# Side-chain substitutions in a minibinder against a Nocardiaceae antibiotic biosynthesis monooxygenase

Target sequence: MTEILRIDKFHVPEASLPEFLATVGQTHEVLGRLDGLVANDVVRLQEGESHFNVVTVVKWRDRHAHDAAGRVMADRARATGFDRTAFWDRLGVEADLGIYTA

Starting binder sequence: SSKLFDPDATPKETRVVSIAIEMAKYLREEFGDDGEEIRKQLLEFLKRGGYEDLRVDVDAVVDYVMAQ

Backbone model:
Amino acid sequence: MTEILRIDKFHVPEASLPEFLATVGQTHEVLGRLDGLVANDVVRLQEGESHFNVVTVVKWRDRHAHDAAGRVMADRARATGFDRTAFWDRLGVEADLGIYTA
Amino acid sequence: SSKLFDPDATPKETRVVSIAIEMAKYLREEFGDDGEEIRKQLLEFLKRGGYEDLRVDVDAVVDYVMAQ
Repeated sequence: MTEILRIDKFHVPEASLPEFLATVGQTHEVLGRLDGLVANDVVRLQEGESHFNVVTVVKWRDRHAHDAAGRVMADRARATGFDRTAFWDRLGVEADLGIYTA
Repeated sequence: SSKLFDPDATPKETRVVSIAIEMAKYLREEFGDDGEEIRKQLLEFLKRGGYEDLRVDVDAVVDYVMAQ
């Protein structure tokens, strides 16, 4: 069983932080209810020179759990009319998305 | 008071109310007990996101967050 980490890094302009964090926070609360979730964190840069001031980390039990959650979240975005790319563009967010394994 | 989550709300309206709650919690950290400023910022959020036509009870959101 190989755990899957999704690690997304964001550069979020200061003026956009309240809306970005509220939106991402709500998304991660929904993720927290899904089967196979091991860990779920939204964190902010406190020290260092990284370009990315917000990082989200989601660990899944295995690839199956990760992929199933992806389908649920895609269906939810469709049902709620949420366009992630348009959202990032409006807020001036740069994103670096990644899926990792040990 | 108005119902925070309307059982007749659309999925989009329910999502936006949930986000507004999280945003109000964040704004309370910045503005403290200034419920009027938090309400103003929530109204601006709805406007910026194109949500002004949705059934979101901003007063109910502020009241909920300030009571926590």

The site on the target, an antibiotic biosynthesis monooxygenase from Nocardiaceae, centres on a helix where nonpolar P18, L21 and A22 lie among polar E19, T23, Q26 and E29. Target residues A79, T80, F82 and R90 extend this surface. The 68-residue binder meets it mainly through helix 1, with additional contacts from helix 2.

All structures and outcomes here are computed predictions, not measurements. Each step compares one mutation with the baseline, meaning the best design up to that point.

## Step 1: M23->I

Per the model, binding after M23->I falls relative to the starting design. Binder M23, in helix 1, rests against target P18, E19 and A22, whereas the isoleucine variant cannot be placed reliably. Branching next to the backbone may fit this surface poorly. The starting design remains the baseline.

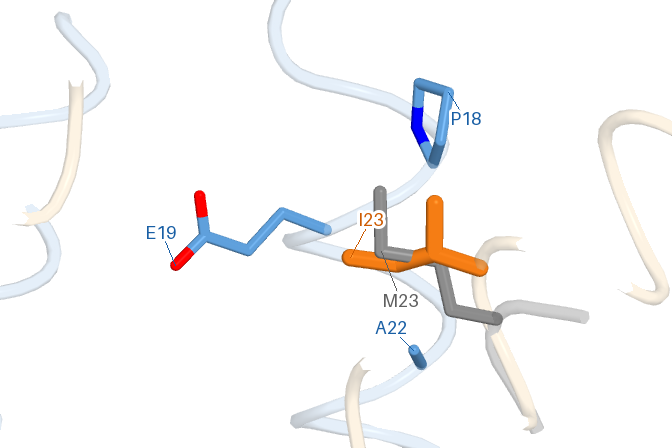
M23->I beside target P18, E19 and A22, with the old side chain gray, the new one orange and target residues blue. Throughout, dashed lines are the polar contacts of just the one model drawn; the text goes by what most predictions agree on, which may be fewer bonds.

## Step 2: G49->W

With G49->W, the predicted interaction is undermined. Binder G49, in helix 2, only grazes target R90, and with tryptophan the binding arrangement becomes uncertain. There may be too little room for an indole ring, and glycine stays.

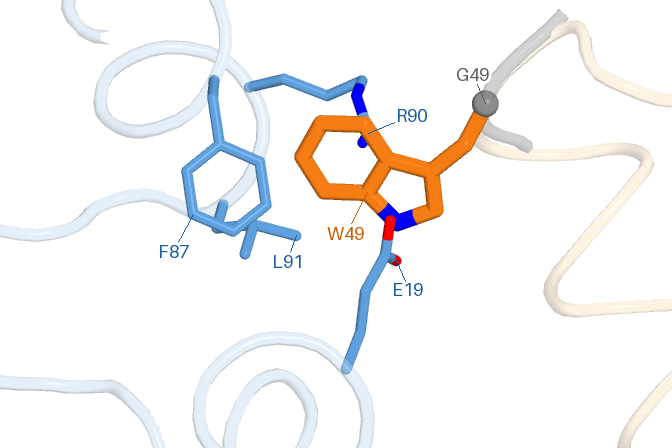
G49->W, laid onto the earlier design's pose, with target E19, F87, R90 and L91.

## Step 3: M23->L

If M23->L is built into the binder, the target is expected to find it a far tighter partner. Leucine keeps the contacts with target P18 and A22 but gives up E19, while binder P11 gains contact with target T80. Leucine branches farther from the backbone than isoleucine and is less flexible than methionine, which may suit this nonpolar patch. L23 enters the baseline.

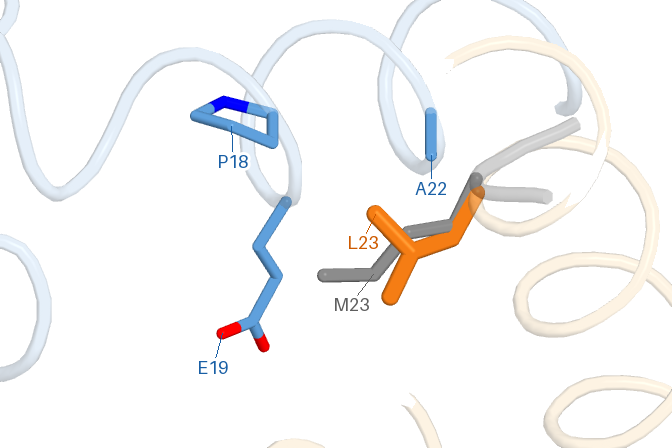
M23->L with target P18, E19 and A22.

## Step 4: P11->D

The P11->D variant is predicted to bind far more weakly than the baseline. Binder P11, early in helix 1, lies against target T80; the aspartate variant has no dependable placement. Burying a charge without a partner is one possible cause. Proline is retained.

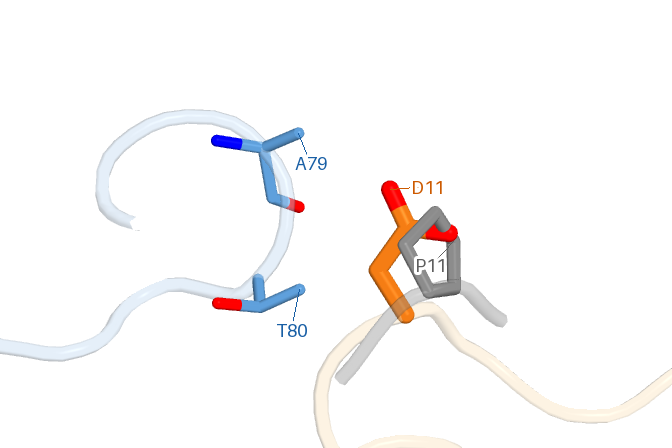
P11->D with target A79 and T80.

## Step 5: R15->F

For R15->F, the prediction is better binding. Both side chains reach from binder helix 1 to target T80 and F82, and binder P11 now also meets target A79. The phenyl ring plausibly complements the threonine methyl group and the aromatic F82 better than a charged arginine does. F15 is carried forward.

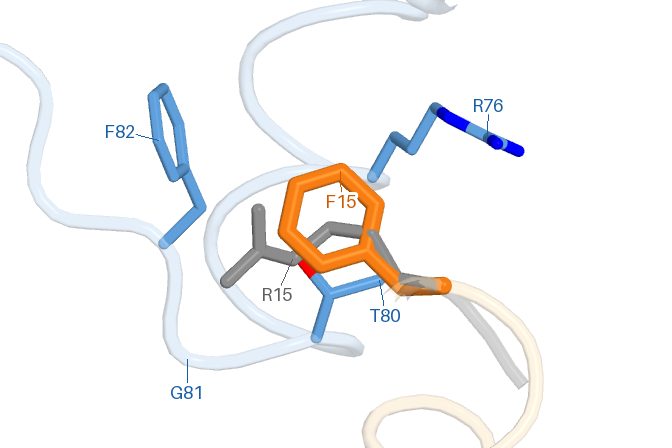
R15->F with target R76, T80, G81 and F82.

## Step 6: Q41->R

Modelled binding after Q41->R moves neither up nor down appreciably. Neither side chain at this position in binder helix 2 makes lasting contact with the target, so the added charge presumably finds no partner. The baseline keeps Q41.

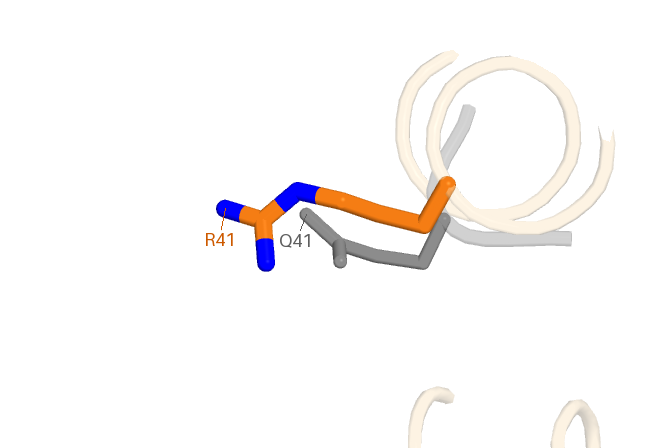
Q41->R, with no target residue close enough to be drawn.

## Step 7: F15->D

Owing to F15->D, the computed interaction is weakened. Aspartate forms a salt bridge with target R76, but the packing against target T80 and F82 disappears, as does the contact of binder P11 with target A79. Binder E22 also ceases to lie near the like-charged target E29. These electrostatic gains apparently fail to repay the lost packing, and F15 stays.

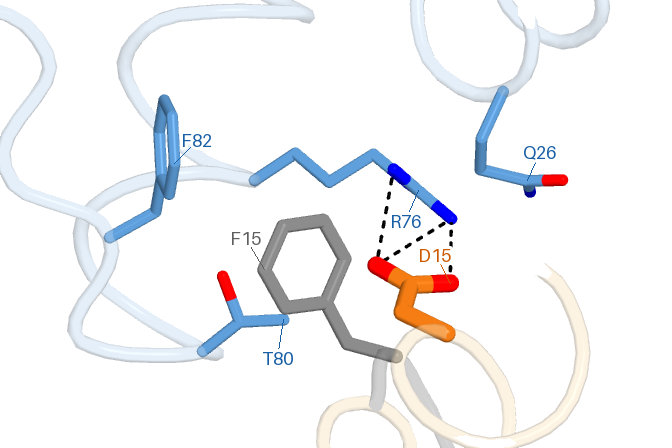
F15->D with target Q26, R76, T80 and F82.

## Step 8: E22->N

Once E22->N is introduced, the target is predicted to find the binder a tighter partner. Binder E22, in helix 1, holds a negative charge near target E29. Asparagine removes that charge, stays against target A22 and hydrogen-bonds to its backbone, while binder F15 gains contact with target Q26. Both the relief of repulsion and the new bond may contribute. N22 joins the baseline.

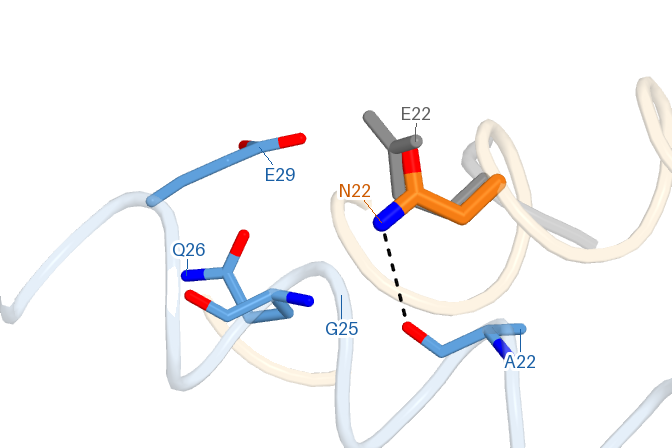
E22->N with target A22, G25, Q26 and E29.

## Step 9: L23->M

The L23->M variant is expected to show weaker binding than the baseline. Restoring methionine recovers the contact with target E19 alongside P18 and A22, yet a wider reach need not mean a better fit. As in step 3, the shape of leucine seems preferable, and L23 is kept.

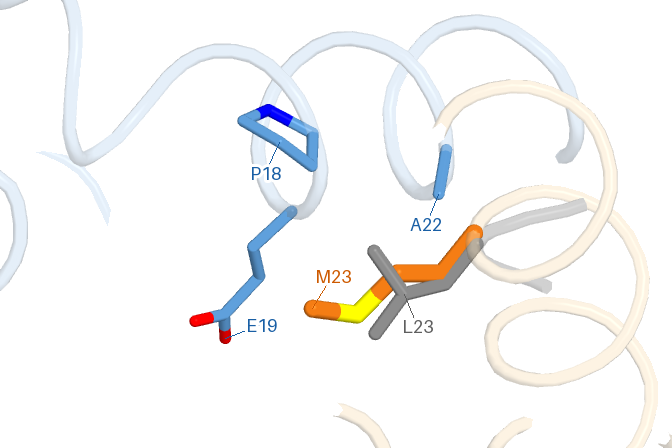
L23->M with target P18, E19 and A22.

## Step 10: R48->M

In short, R48->M is predicted to worsen binding. In the baseline, binder R48 in helix 2 forms a salt bridge with target E19, although it also lies near the positive target R90. Methionine removes both interactions and merely brushes R90. The bridge appears to be worth more than the repulsion costs, and R48 remains.

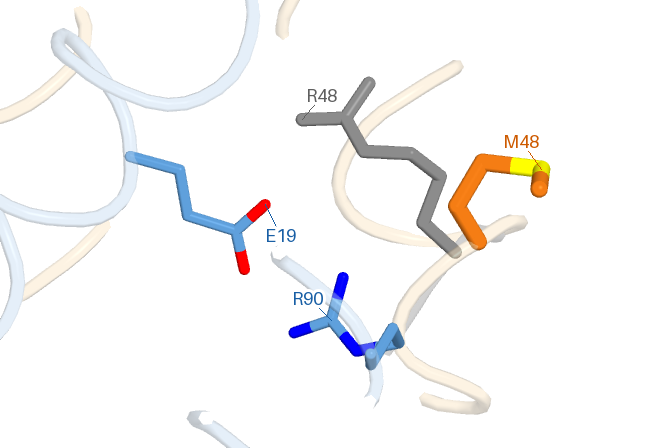
R48->M with target E19 and R90.

## Step 11: K12->Y

According to the model, binding after K12->Y drops far below the baseline. Lysine and tyrosine both lean on target T80 from binder helix 1, so the contacts do not explain the loss. K12 is retained.

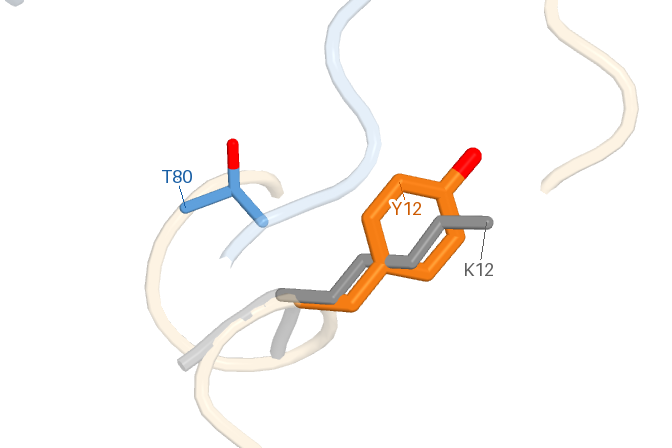
K12->Y with target T80.

## Step 12: S18->Q

With S18->Q, the predicted interaction is essentially undisturbed. Binder S18, in helix 1, touches target Q26, and glutamine preserves that contact while adding a hydrogen bond to it. The cost of ordering a longer side chain and displacing water may cancel the gain. The baseline keeps serine.

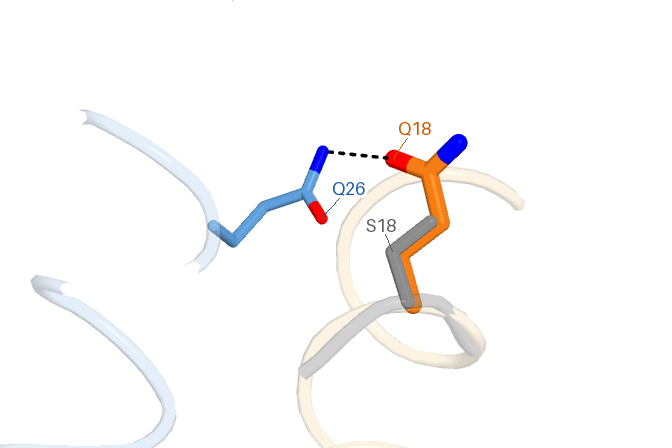
S18->Q with target Q26.

## Step 13: F45->H

If the binder carries F45->H, the target is expected to find it a much looser partner. Binder F45, in helix 2, lies against target E19. Histidine contacts target P18 instead, and the salt bridge between binder R48 and target E19 is lost. The phenyl ring may therefore both supply packing and position that bridge. F45 stays.

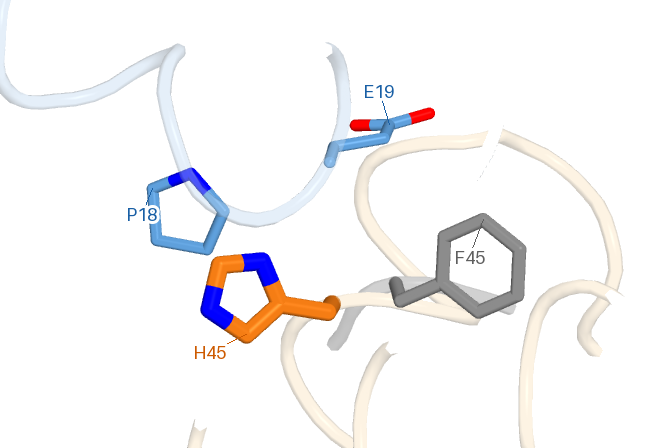
F45->H with target P18 and E19.

## Step 14: D33->M

The D33->M variant shows stronger predicted binding than the baseline. Position 33 lies in a binder loop, and neither residue engages the target consistently. The contacts leave the gain unexplained, although an indirect effect of loop conformation or net charge is conceivable. M33 is carried forward.

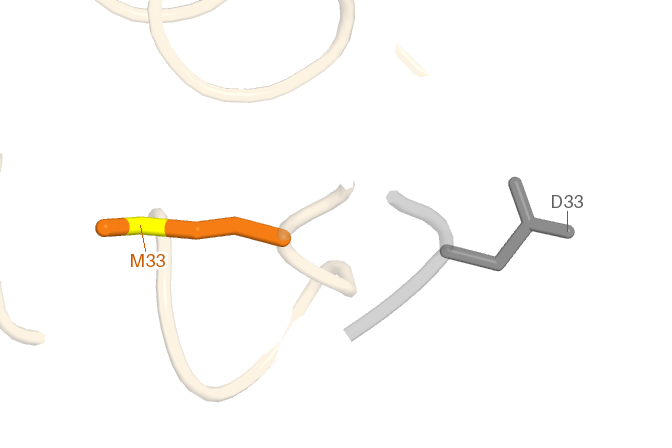
D33->M, with the old binder laid onto the new pose and no target residue close enough to be drawn.

## Step 15: I19->L

For I19->L, the prediction is far worse binding. Binder I19, in helix 1, sits against target A22, T23 and Q26, and leucine loses A22. Binder L27 gains contact with target P18, but binder N22 loses a hydrogen bond that it makes to target E29 in the current baseline. The altered branching may shift how the helix is seated. I19 is kept.

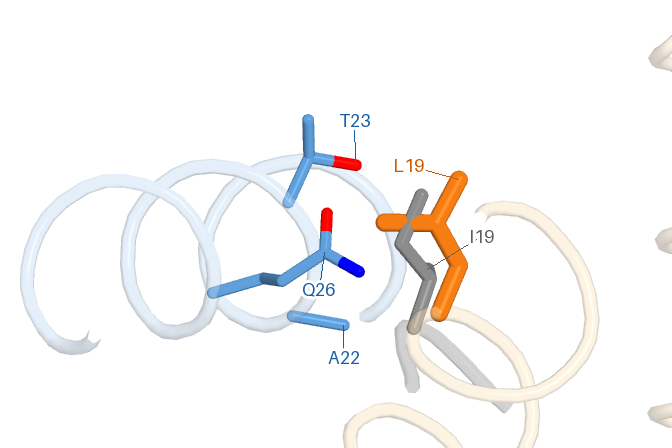
I19->L with target A22, T23 and Q26.

## Step 16: N22->R

Computed binding after N22->R stays about level with the baseline. Asparagine hydrogen-bonds to target E29 and the backbone of target A22. Arginine lies along target A22, G25 and Q26, hydrogen-bonds to the G25 backbone and forms a salt bridge with E29. One set of polar interactions seems to replace another of similar value, and N22 remains.

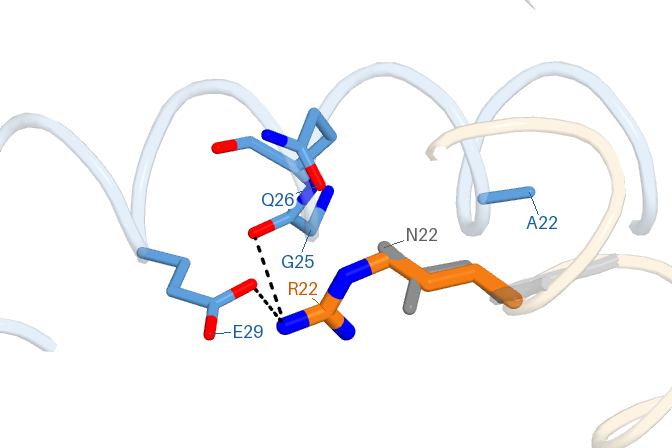
N22->R with target A22, G25, Q26 and E29.

## Step 17: L23->H

Owing to L23->H, the modelled interaction is severely undermined. Binder L23 rests on target P18 in this baseline, whereas the histidine variant cannot be positioned with confidence. A polar, rigid ring is probably a poor match for this nonpolar patch. Leucine is retained.

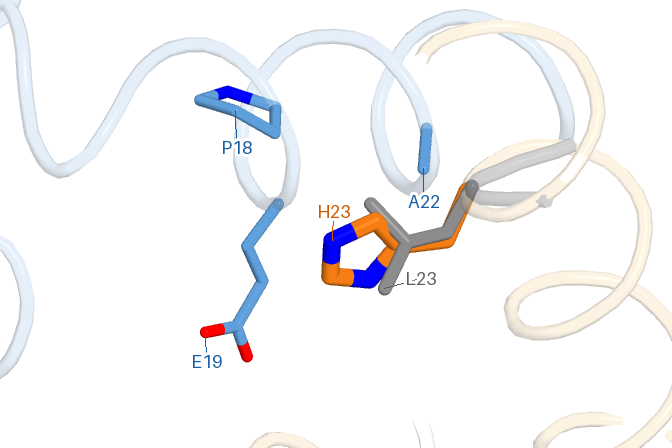
L23->H with target P18, E19 and A22.

## The resulting design and the preferences of the site

The best design in the series combines M23->L, R15->F, E22->N and D33->M. It is predicted to bind far better than the starting design, and its interface is modelled with confidence.

Final binder sequence: SSKLFDPDATPKETFVVSIAINLAKYLREEFGMDGEEIRKQLLEFLKRGGYEDLRVDVDAVVDYVMAQ

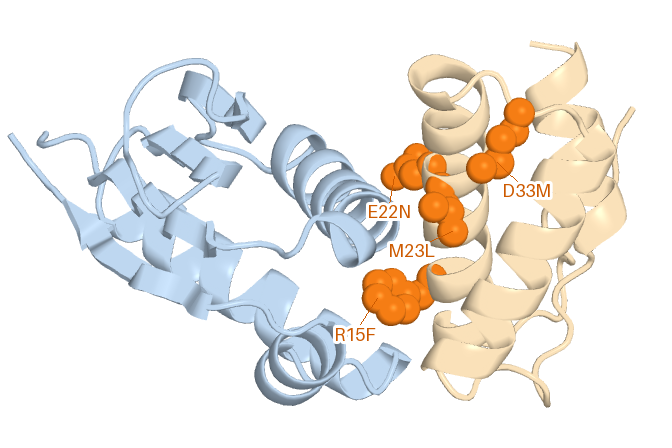
The final complex, with the target pale blue, the binder pale orange and the side chains that differ from the start as orange spheres.

The predictions favor a binder whose helix 1 presents closely fitted nonpolar side chains. Phenylalanine at position 15 covers target Q26, T80 and F82, isoleucine at 19 meets target A22, T23 and Q26, and leucine at 23 lies on target P18. Shape appears to matter as well as hydrophobicity, since leucine is preferred to isoleucine at 23 and the reverse holds at 19. Binder P11 and K12 are best kept beside target A79 and T80, though each is compared with only one alternative. Binder Y26 contacts target P18 and L21 but is untested.

Among the polar contacts, the predictions favor asparagine or arginine at binder position 22, where either can engage target E29 and the nearby backbone. In helix 2 they favor F45 together with R48, both directed at target E19. Away from the interface, methionine is preferred to aspartate at binder position 33 for reasons that remain unclear.

The binder residues to avoid, on these predictions, are acidic ones at 11, 15 and 22, histidine at 23 and 45, tyrosine at 12, methionine at 48 and tryptophan at 49. An added hydrogen bond or salt bridge does not by itself improve predicted binding, and at position 15 it is a poor exchange for nonpolar packing.